# Editing an antibody against a Baekduia winged helix-turn-helix protein

The target is a winged helix-turn-helix domain-containing protein from Baekduia, possibly a single domain of it.

Target sequence: MKDLLNSHRRDTRMGEHEDVWSGPGSMLDPDFLSALGHPARLQALVLFEQRPASARELAALVDLSPSATLYHVRKLRDAGLIEQVDSRQRRAFVERVWRTSTTGWADVERMLTDVAARTP

Starting antibody Fv (heavy chain HC and light chain LC, each numbered sequentially): VH: EVQLVESGGGLVQPGGSLRLSCAASGFLVLLRPIHWVRQAPGKGLEWVASILTILGSISYADSVKGRFTISADTSKNTAYLQMNSLRAEDTAVYYCAREEPDLDRLPPTKALAYWGQGTLVTVSS VL: DIQMTQSPSSLSASVGDRVTITCRASQSISNYLAWYQQKPGKAPKLLIYSASSLQSGVPSRFSGSRSGTDFTLTISSLQPEDFATYYCQQSRSDRTTFGQGTKVEIK

Structure prediction before any mutation:
Amino acid sequence: MKDLLNSHRRDTRMGEHEDVWSGPGSMLDPDFLSALGHPARLQALVLFEQRPASARELAALVDLSPSATLYHVRKLRDAGLIEQVDSRQRRAFVERVWRTSTTGWADVERMLTDVAARTP
Amino acid sequence: EVQLVESGGGLVQPGGSLRLSCAASGFLVLLRPIHWVRQAPGKGLEWVASILTILGSISYADSVKGRFTISADTSKNTAYLQMNSLRAEDTAVYYCAREEPDLDRLPPTKALAYWGQGTLVTVSS
Amino acid sequence: DIQMTQSPSSLSASVGDRVTITCRASQSISNYLAWYQQKPGKAPKLLIYSASSLQSGVPSRFSGSRSGTDFTLTISSLQPEDFATYYCQQSRSDRTTFGQGTKVEIK
């Protein structure tokens, strides 16, 4: 999950310049734009921003199947919009606990607020 | 800049109804919890209701449950408090408030960082 | 609901005094406690969140602390502008609740 939270790697930049950043939550990032293409992912981002939660807790809250939930969580993780912050032991498995990344969510909310301000 | 502006307060008879509005700017009502908090003259703060629209999460204080309805119109970026069967003890300044500032916090606070100016509701014969 | 018992109901103090206000929660609320200042005719202003974190723009003379279910707001050196009523708020549950308030009067 670390790669989704980092800005675009600056390892090849001129000198010690680290000014090129195309990390998670960038409005120019195709994965960021794709992550906004489904209402369930926006609901997930808000849930995980309100409190750390598991995919199971998301599924129960927004009435999604387990497979749909895992798909959406994976899309958000890959876009760097959520990160794993804990795990919980359940009977037969370990359950991952997610939160919404602060920088990614700030960009999402800013973009949506800007779009809403332009719509008559 | 985050702003909240309440309106719709006024004088109403017991048993009457009134709808309060909370017009928001600088953020989306869809994405942030909005609270109504009231304060009777000379008294303390009393939480009334909250909504987080995108998750469909709504909560009420026992004192108003069944009489008040919180809602939002995302196209107008406005939250509402519909108050029915009003009583004298509902007389108060009604504030709307938004939870916590932007995403610079950990852990989550759920504190009410932004408040409107309030609107007065008077329930009197 | 979680009850927040705030004390004292009022106090009088001089400029420069150290003032403490306490809140007790009826059950564990972890660090989900906030402190607010309210001046007459104004909306409340957030001072402290997460029990001890200072809100941006709030003077450093304000501080918060926790011991179990007991929470304290401290003003280390009272200033004339600190005349106000102070409230605690638990946000552990969806049904958030406030303490009854403490009025601070400057002598």

All structures and changes in binding described here are computed predictions, not experimental observations.

## Candidate 1

Q: What happens when HC Leu28 to Val is combined with HC Leu52 to Phe?

A: The pair ranks far worse than the starting design, which remains the current lead. HC Leu28 in CDR-H1 lies against target Leu112 and Thr113, while HC Leu52 in CDR-H2 meets target Val46 and Gln50. The candidate cannot be placed reliably on the target. Valine may reach too little or phenylalanine may crowd its site, but the effects cannot be separated.

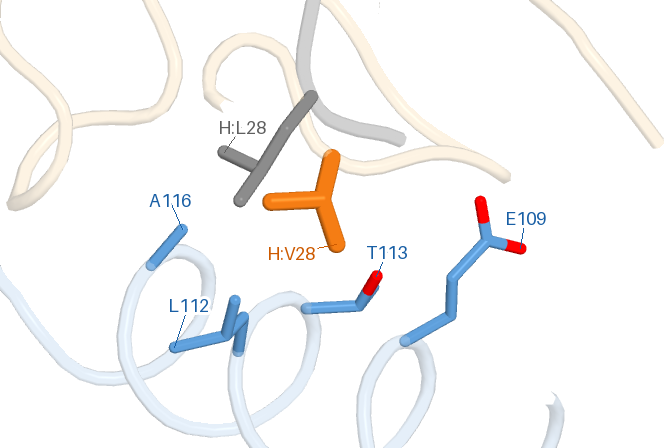
HC Leu28 to Val near target Leu112 and Thr113, with the old side chain gray, the new one orange and target residues blue. Only one of the repeated predictions is pictured each time, with dashes for its possible hydrogen bonds; the description keeps to bonds found in a majority of the models.

## Candidate 2

Q: How does HC Gly26 to Gln with HC Arg105 to Ile compare?

A: It ranks about level with the current lead and is not kept. HC position 26 in CDR-H1 only grazes target Thr113 either way, and neither residue at HC position 105 in CDR-H3 has a lasting contact. HC Pro101 gains contact with target Glu49, without evident benefit.

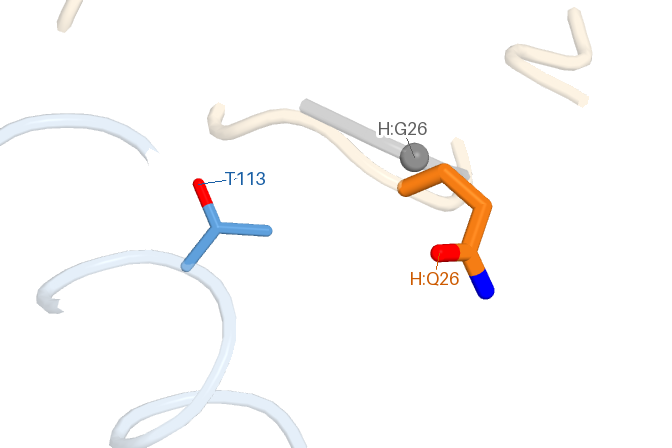
HC Gly26 to Gln beside target Thr113.

## Candidate 3

Q: What is the effect of HC Pro101 to Leu?

A: It is disfavored by the calculation, so proline stays. This CDR-H3 proline makes no consistent contact, whereas leucine rests against target Glu49. The added contact does not explain the decline. Proline may help shape the loop, or a nonpolar group may be a poor neighbor for the carboxylate.

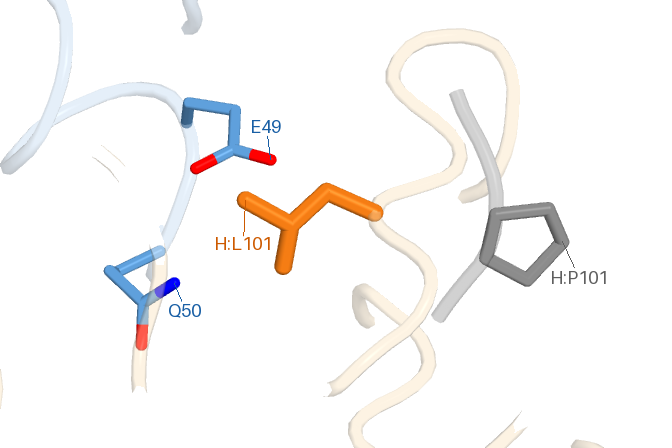
HC Pro101 to Leu near target Glu49 and Gln50, with the old binder laid onto the new pose.

## Candidate 4

Q: How does HC Ile54 to Thr fare alongside HC Arg105 to Tyr?

A: The combination ranks better and becomes the current lead. In CDR-H2, HC Thr54 keeps isoleucine's backbone hydrogen bond to target Gln43 and its packing against target Gln43 and Val46, but no longer reaches target Leu42. HC Tyr105, like the arginine, has no steady partner. Elsewhere, HC Leu31 gains contact with target Glu109, and HC Leu103 leaves target Glu49. A smaller, more polar residue may suit HC position 54, though neither edit can be credited alone.

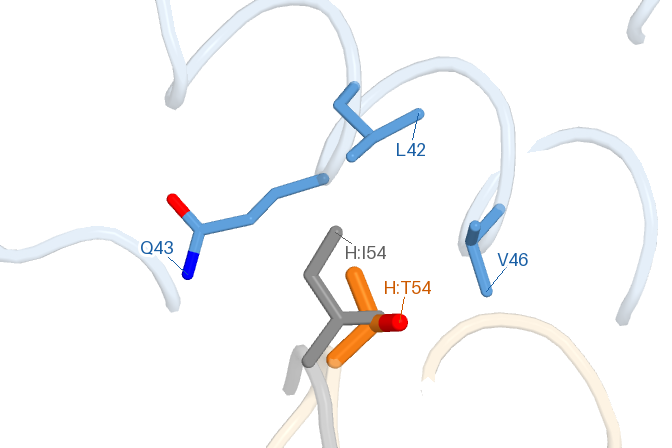
HC Ile54 to Thr beside target Leu42, Gln43 and Val46.

## Candidate 5

Q: What follows from HC Thr54 to Ser together with HC Ser57 to Phe?

A: These edits are predicted to improve binding, and both enter the current lead. HC Ser54 gives up threonine's packing but retains the backbone hydrogen bond to target Gln43. Also in CDR-H2, HC Phe57 settles against target Leu47 and Leu61, which serine did not engage. Covering these nonpolar helix residues with a ring plausibly helps, although that edit is not isolated.

The pose also moves. HC Leu103 gains a backbone hydrogen bond to target Arg99, HC Lys110 bonds to the backbone of target Gln50, and HC Leu31 loses contact with target Glu109.

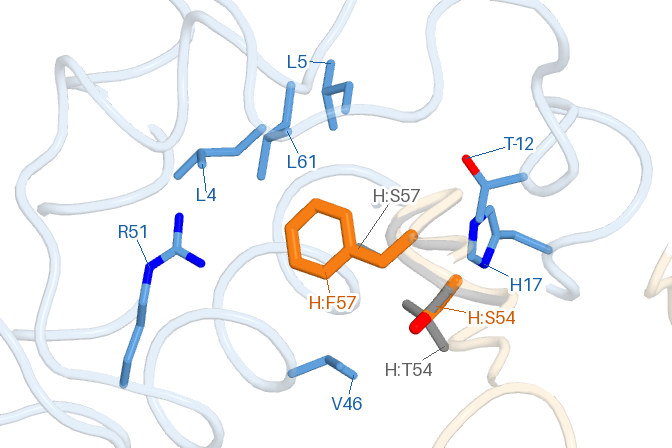
HC Thr54 to Ser and HC Ser57 to Phe near target Val46, Arg51 and Leu61, with the old binder laid onto the new pose.

## Candidate 6

Q: What does HC Ser54 to Tyr do?

A: The calculation strongly disfavors it, and serine is retained. HC Ser54 hydrogen-bonds to target Gln43 through the backbone, but tyrosine yields no dependable binding pose. Since isoleucine, threonine and serine all fit here, the ring is probably too bulky to sit against this target helix.

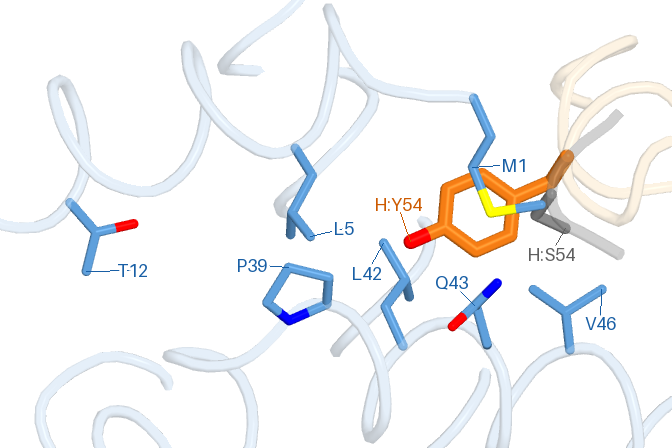
HC Ser54 to Tyr near target Leu42, Gln43 and Val46.

## Candidate 7

Q: Where does HC Leu103 to Arg rank?

A: It ranks better and takes over as the current lead. This CDR-H3 leucine packs against target Thr102 and makes a backbone hydrogen bond to target Arg99. Arginine keeps both, adding a salt bridge to target Glu49, packing against target Arg99, and hydrogen bonds to target Thr102 and the backbone of target Thr100.

Its long, charged side chain appears to suit this polar site well enough to offset the nearby positive charge of target Arg99. The pose adjusts too, bringing HC Leu31 against target Glu109 and Leu112.

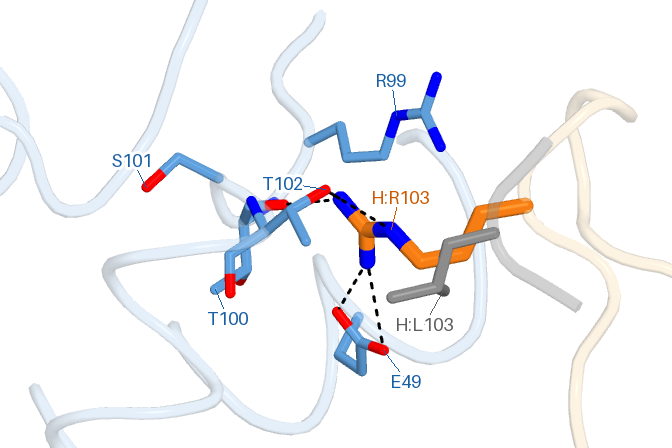
HC Leu103 to Arg among target Glu49, Arg99, Thr100 and Thr102.

## Candidate 8

Q: What comes of pairing HC Leu30 to Phe with HC Pro33 to Asp?

A: The pair is predicted to impair binding and is dropped. In CDR-H1, HC Leu30 rests on target Met1 and HC Pro33 on target Gln50. Phenylalanine instead just brushes target Leu42, and aspartate hardly reaches target Gln50. In the altered pose, HC Ser54 gains target Val46, but HC Leu31 loses target Leu112 and HC Leu106 loses target Arg99. Looser packing overall is a likely cause.

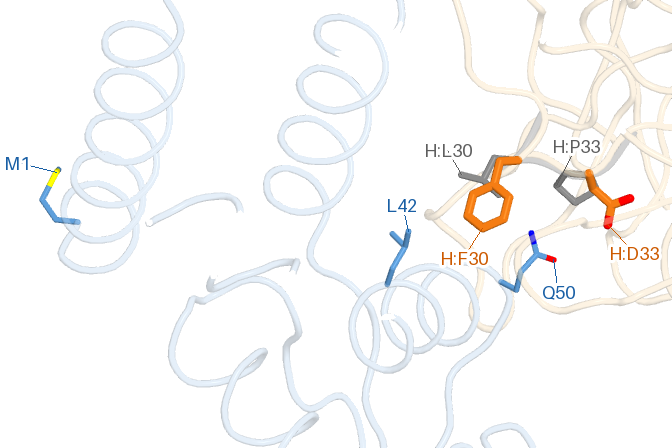
HC Leu30 to Phe and HC Pro33 to Asp near target Met1, Leu42 and Gln50.

## Candidate 9

Q: How do HC Leu52 to Gln and HC Phe57 to Tyr perform together?

A: They rank worse, leaving the current lead unchanged. HC Gln52 preserves leucine's contacts with target Val46 and Gln50. HC Tyr57, however, only skims target Leu47, Arg51 and Leu61, where phenylalanine packed against the leucines. HC Ser54 again picks up target Val46, and HC Leu106 loses target Arg99. Both edits bring polar groups to a largely nonpolar surface, so either could be responsible.

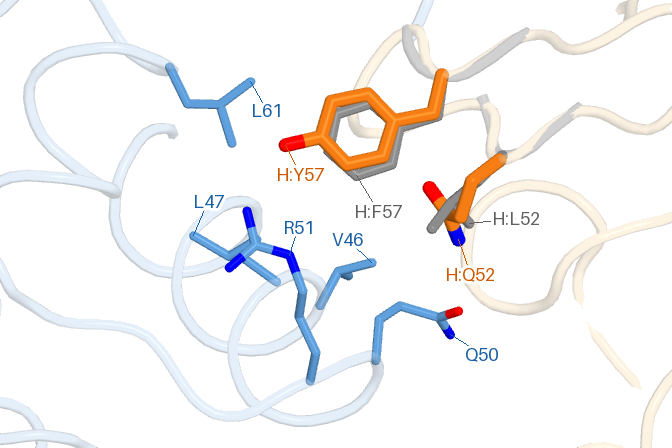
HC Phe57 to Tyr and HC Leu52 to Gln near target Val46, Leu47, Gln50 and Leu61, with the old binder laid onto the new pose.

## Candidate 10

Q: What is the result of HC Leu28 to Phe plus HC Leu106 to Tyr?

A: This candidate is disfavored by the calculation and set aside. HC Phe28 meets target Leu112 and Thr113, just as leucine does. In CDR-H3, HC Tyr106 keeps leucine's contacts with target Pro52 and Val85 but loses target Arg99. The pose changes, and HC Pro107 parts from target Arg51. The lost contacts suggest a poorer CDR-H3 fit, though either ring could drive the movement.

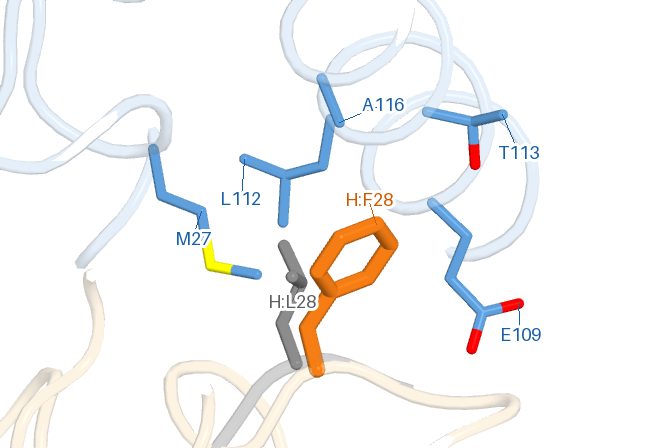
HC Leu28 to Phe near target Leu112 and Thr113, with the old binder laid onto the new pose.

## Candidate 11

Q: How does the calculation treat HC Leu30 to Asp?

A: The edit ranks far worse and is not carried forward. Leucine packs against target Met1, while the aspartate candidate has no reliable placement. A short, charged side chain probably cannot replace that nonpolar contact, and it may also disturb CDR-H1.

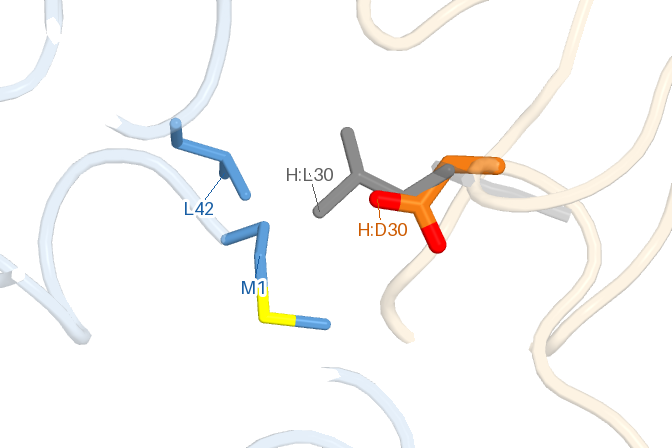
HC Leu30 to Asp near target Met1 and Leu42, with the variant laid onto the earlier design's pose.

## Candidate 12

Q: What happens with HC Arg32 to Tyr and HC Arg103 to Leu?

A: Together they are predicted to impair binding severely, so both arginines stay. No trustworthy pose emerges. The edits remove the charges that pair HC Arg32 in CDR-H1 with target Glu109 and HC Arg103 with target Glu49. Earlier leads held a pose with HC Leu103, which suggests that the edit at HC position 32 contributes, alone or in combination.

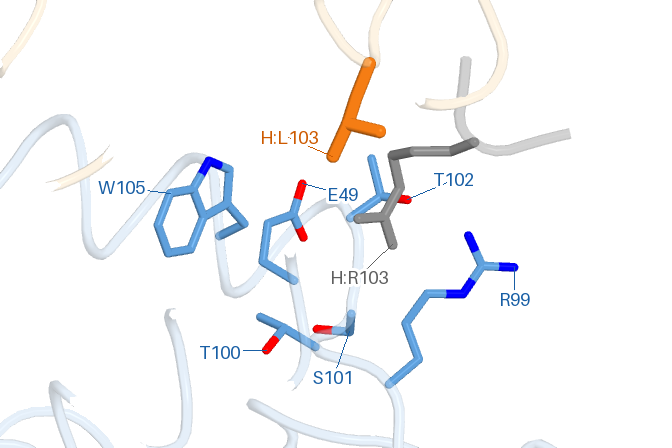
HC Arg103 to Leu near target Glu49, Arg99 and Thr102, with the variant laid onto the earlier design's pose.

## Candidate 13

Q: Where does HC Arg32 to Lys with HC Tyr105 to Glu stand?

A: It ranks far worse, and the current lead holds. HC Arg32 forms a salt bridge with target Glu109, and HC Tyr105 makes only glancing contact with target Arg99. The candidate's placement is uncertain. Lysine retains the charge but may lack arginine's reach and hydrogen-bonding geometry. The new glutamate could also be at fault.

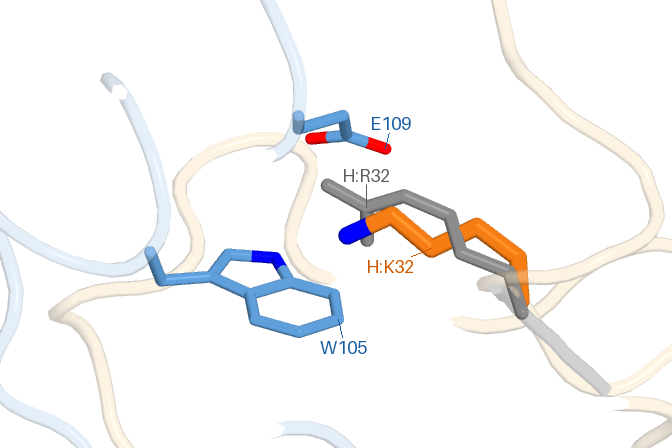
HC Arg32 to Lys near target Trp105 and Glu109, with the variant laid onto the earlier design's pose.

## Candidate 14

Q: How does HC Arg32 to Gly fare with HC Leu106 to Val?

A: The pair is heavily disfavored by the calculation and is not kept. No convincing pose is found. Glycine cannot make the salt bridge to target Glu109, and valine may be too short to span target Pro52, Val85 and Arg99 as leucine does. Every candidate replacing HC Arg32 ranks far worse, but each carries another edit, so its importance remains an inference.

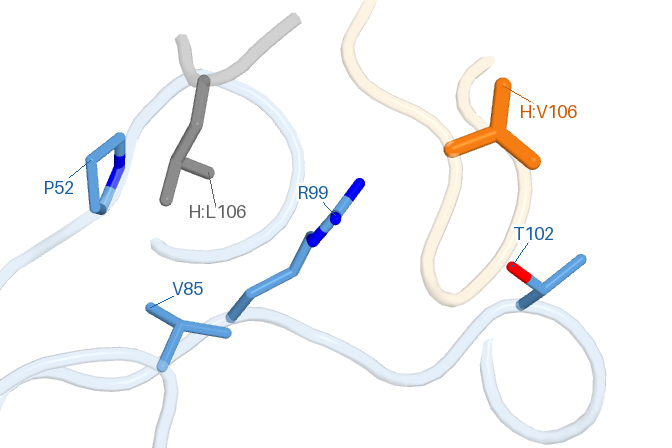
HC Leu106 to Val near target Pro52, Val85 and Arg99, with the variant laid onto the earlier design's pose.

## The resulting design

Candidate 7 is the best overall, ranking far better than the start with a confidently predicted interface. It carries HC Ile54 to Ser, Ser57 to Phe, Leu103 to Arg and Arg105 to Tyr. LC is unchanged.

Final sequence: VH: EVQLVESGGGLVQPGGSLRLSCAASGFLVLLRPIHWVRQAPGKGLEWVASILTSLGFISYADSVKGRFTISADTSKNTAYLQMNSLRAEDTAVYYCAREEPDRDYLPPTKALAYWGQGTLVTVSS VL: DIQMTQSPSSLSASVGDRVTITCRASQSISNYLAWYQQKPGKAPKLLIYSASSLQSGVPSRFSGSRSGTDFTLTISSLQPEDFATYYCQQSRSDRTTFGQGTKVEIK

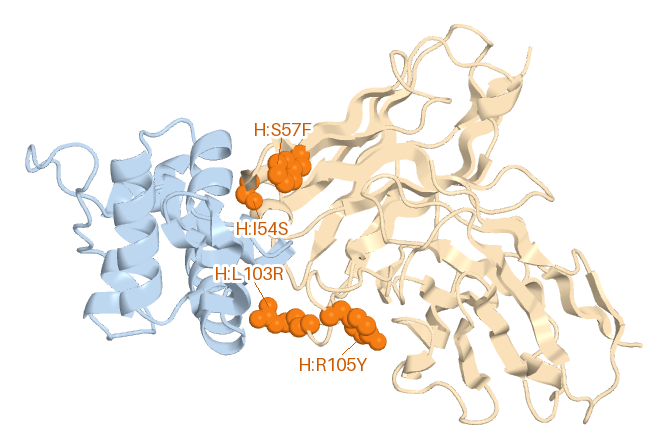
The whole final complex, with the target pale blue, the binder pale orange and side chains that differ from the start as orange spheres.

## What this target wants from a binder

The predictions favor an interface carried by the HC loops, with arginines facing the target's glutamates. HC Arg103, pairing with target Glu49 and hydrogen-bonding nearby, is the only gain traced to a single edit. HC Arg32 at target Glu109 also appears important.

Around these, the favored design uses nonpolar side chains. HC Leu28, Leu30 and Leu31 cover target Met1 and the helix from Trp105 to Thr113. HC Leu52, Leu55 and Phe57 cover target Val46, Leu47 and Leu61, while HC Leu106 and Pro107 sit around target Pro52. HC position 54 appears to suit a small residue that preserves the backbone hydrogen bond to target Gln43.

Single edits argue against tyrosine at HC position 54, aspartate at 30 and leucine at 101. Less directly, paired edits argue against replacing HC Arg32 or Pro33, adding polarity at HC positions 52 and 57, or resizing HC Leu28 and Leu106.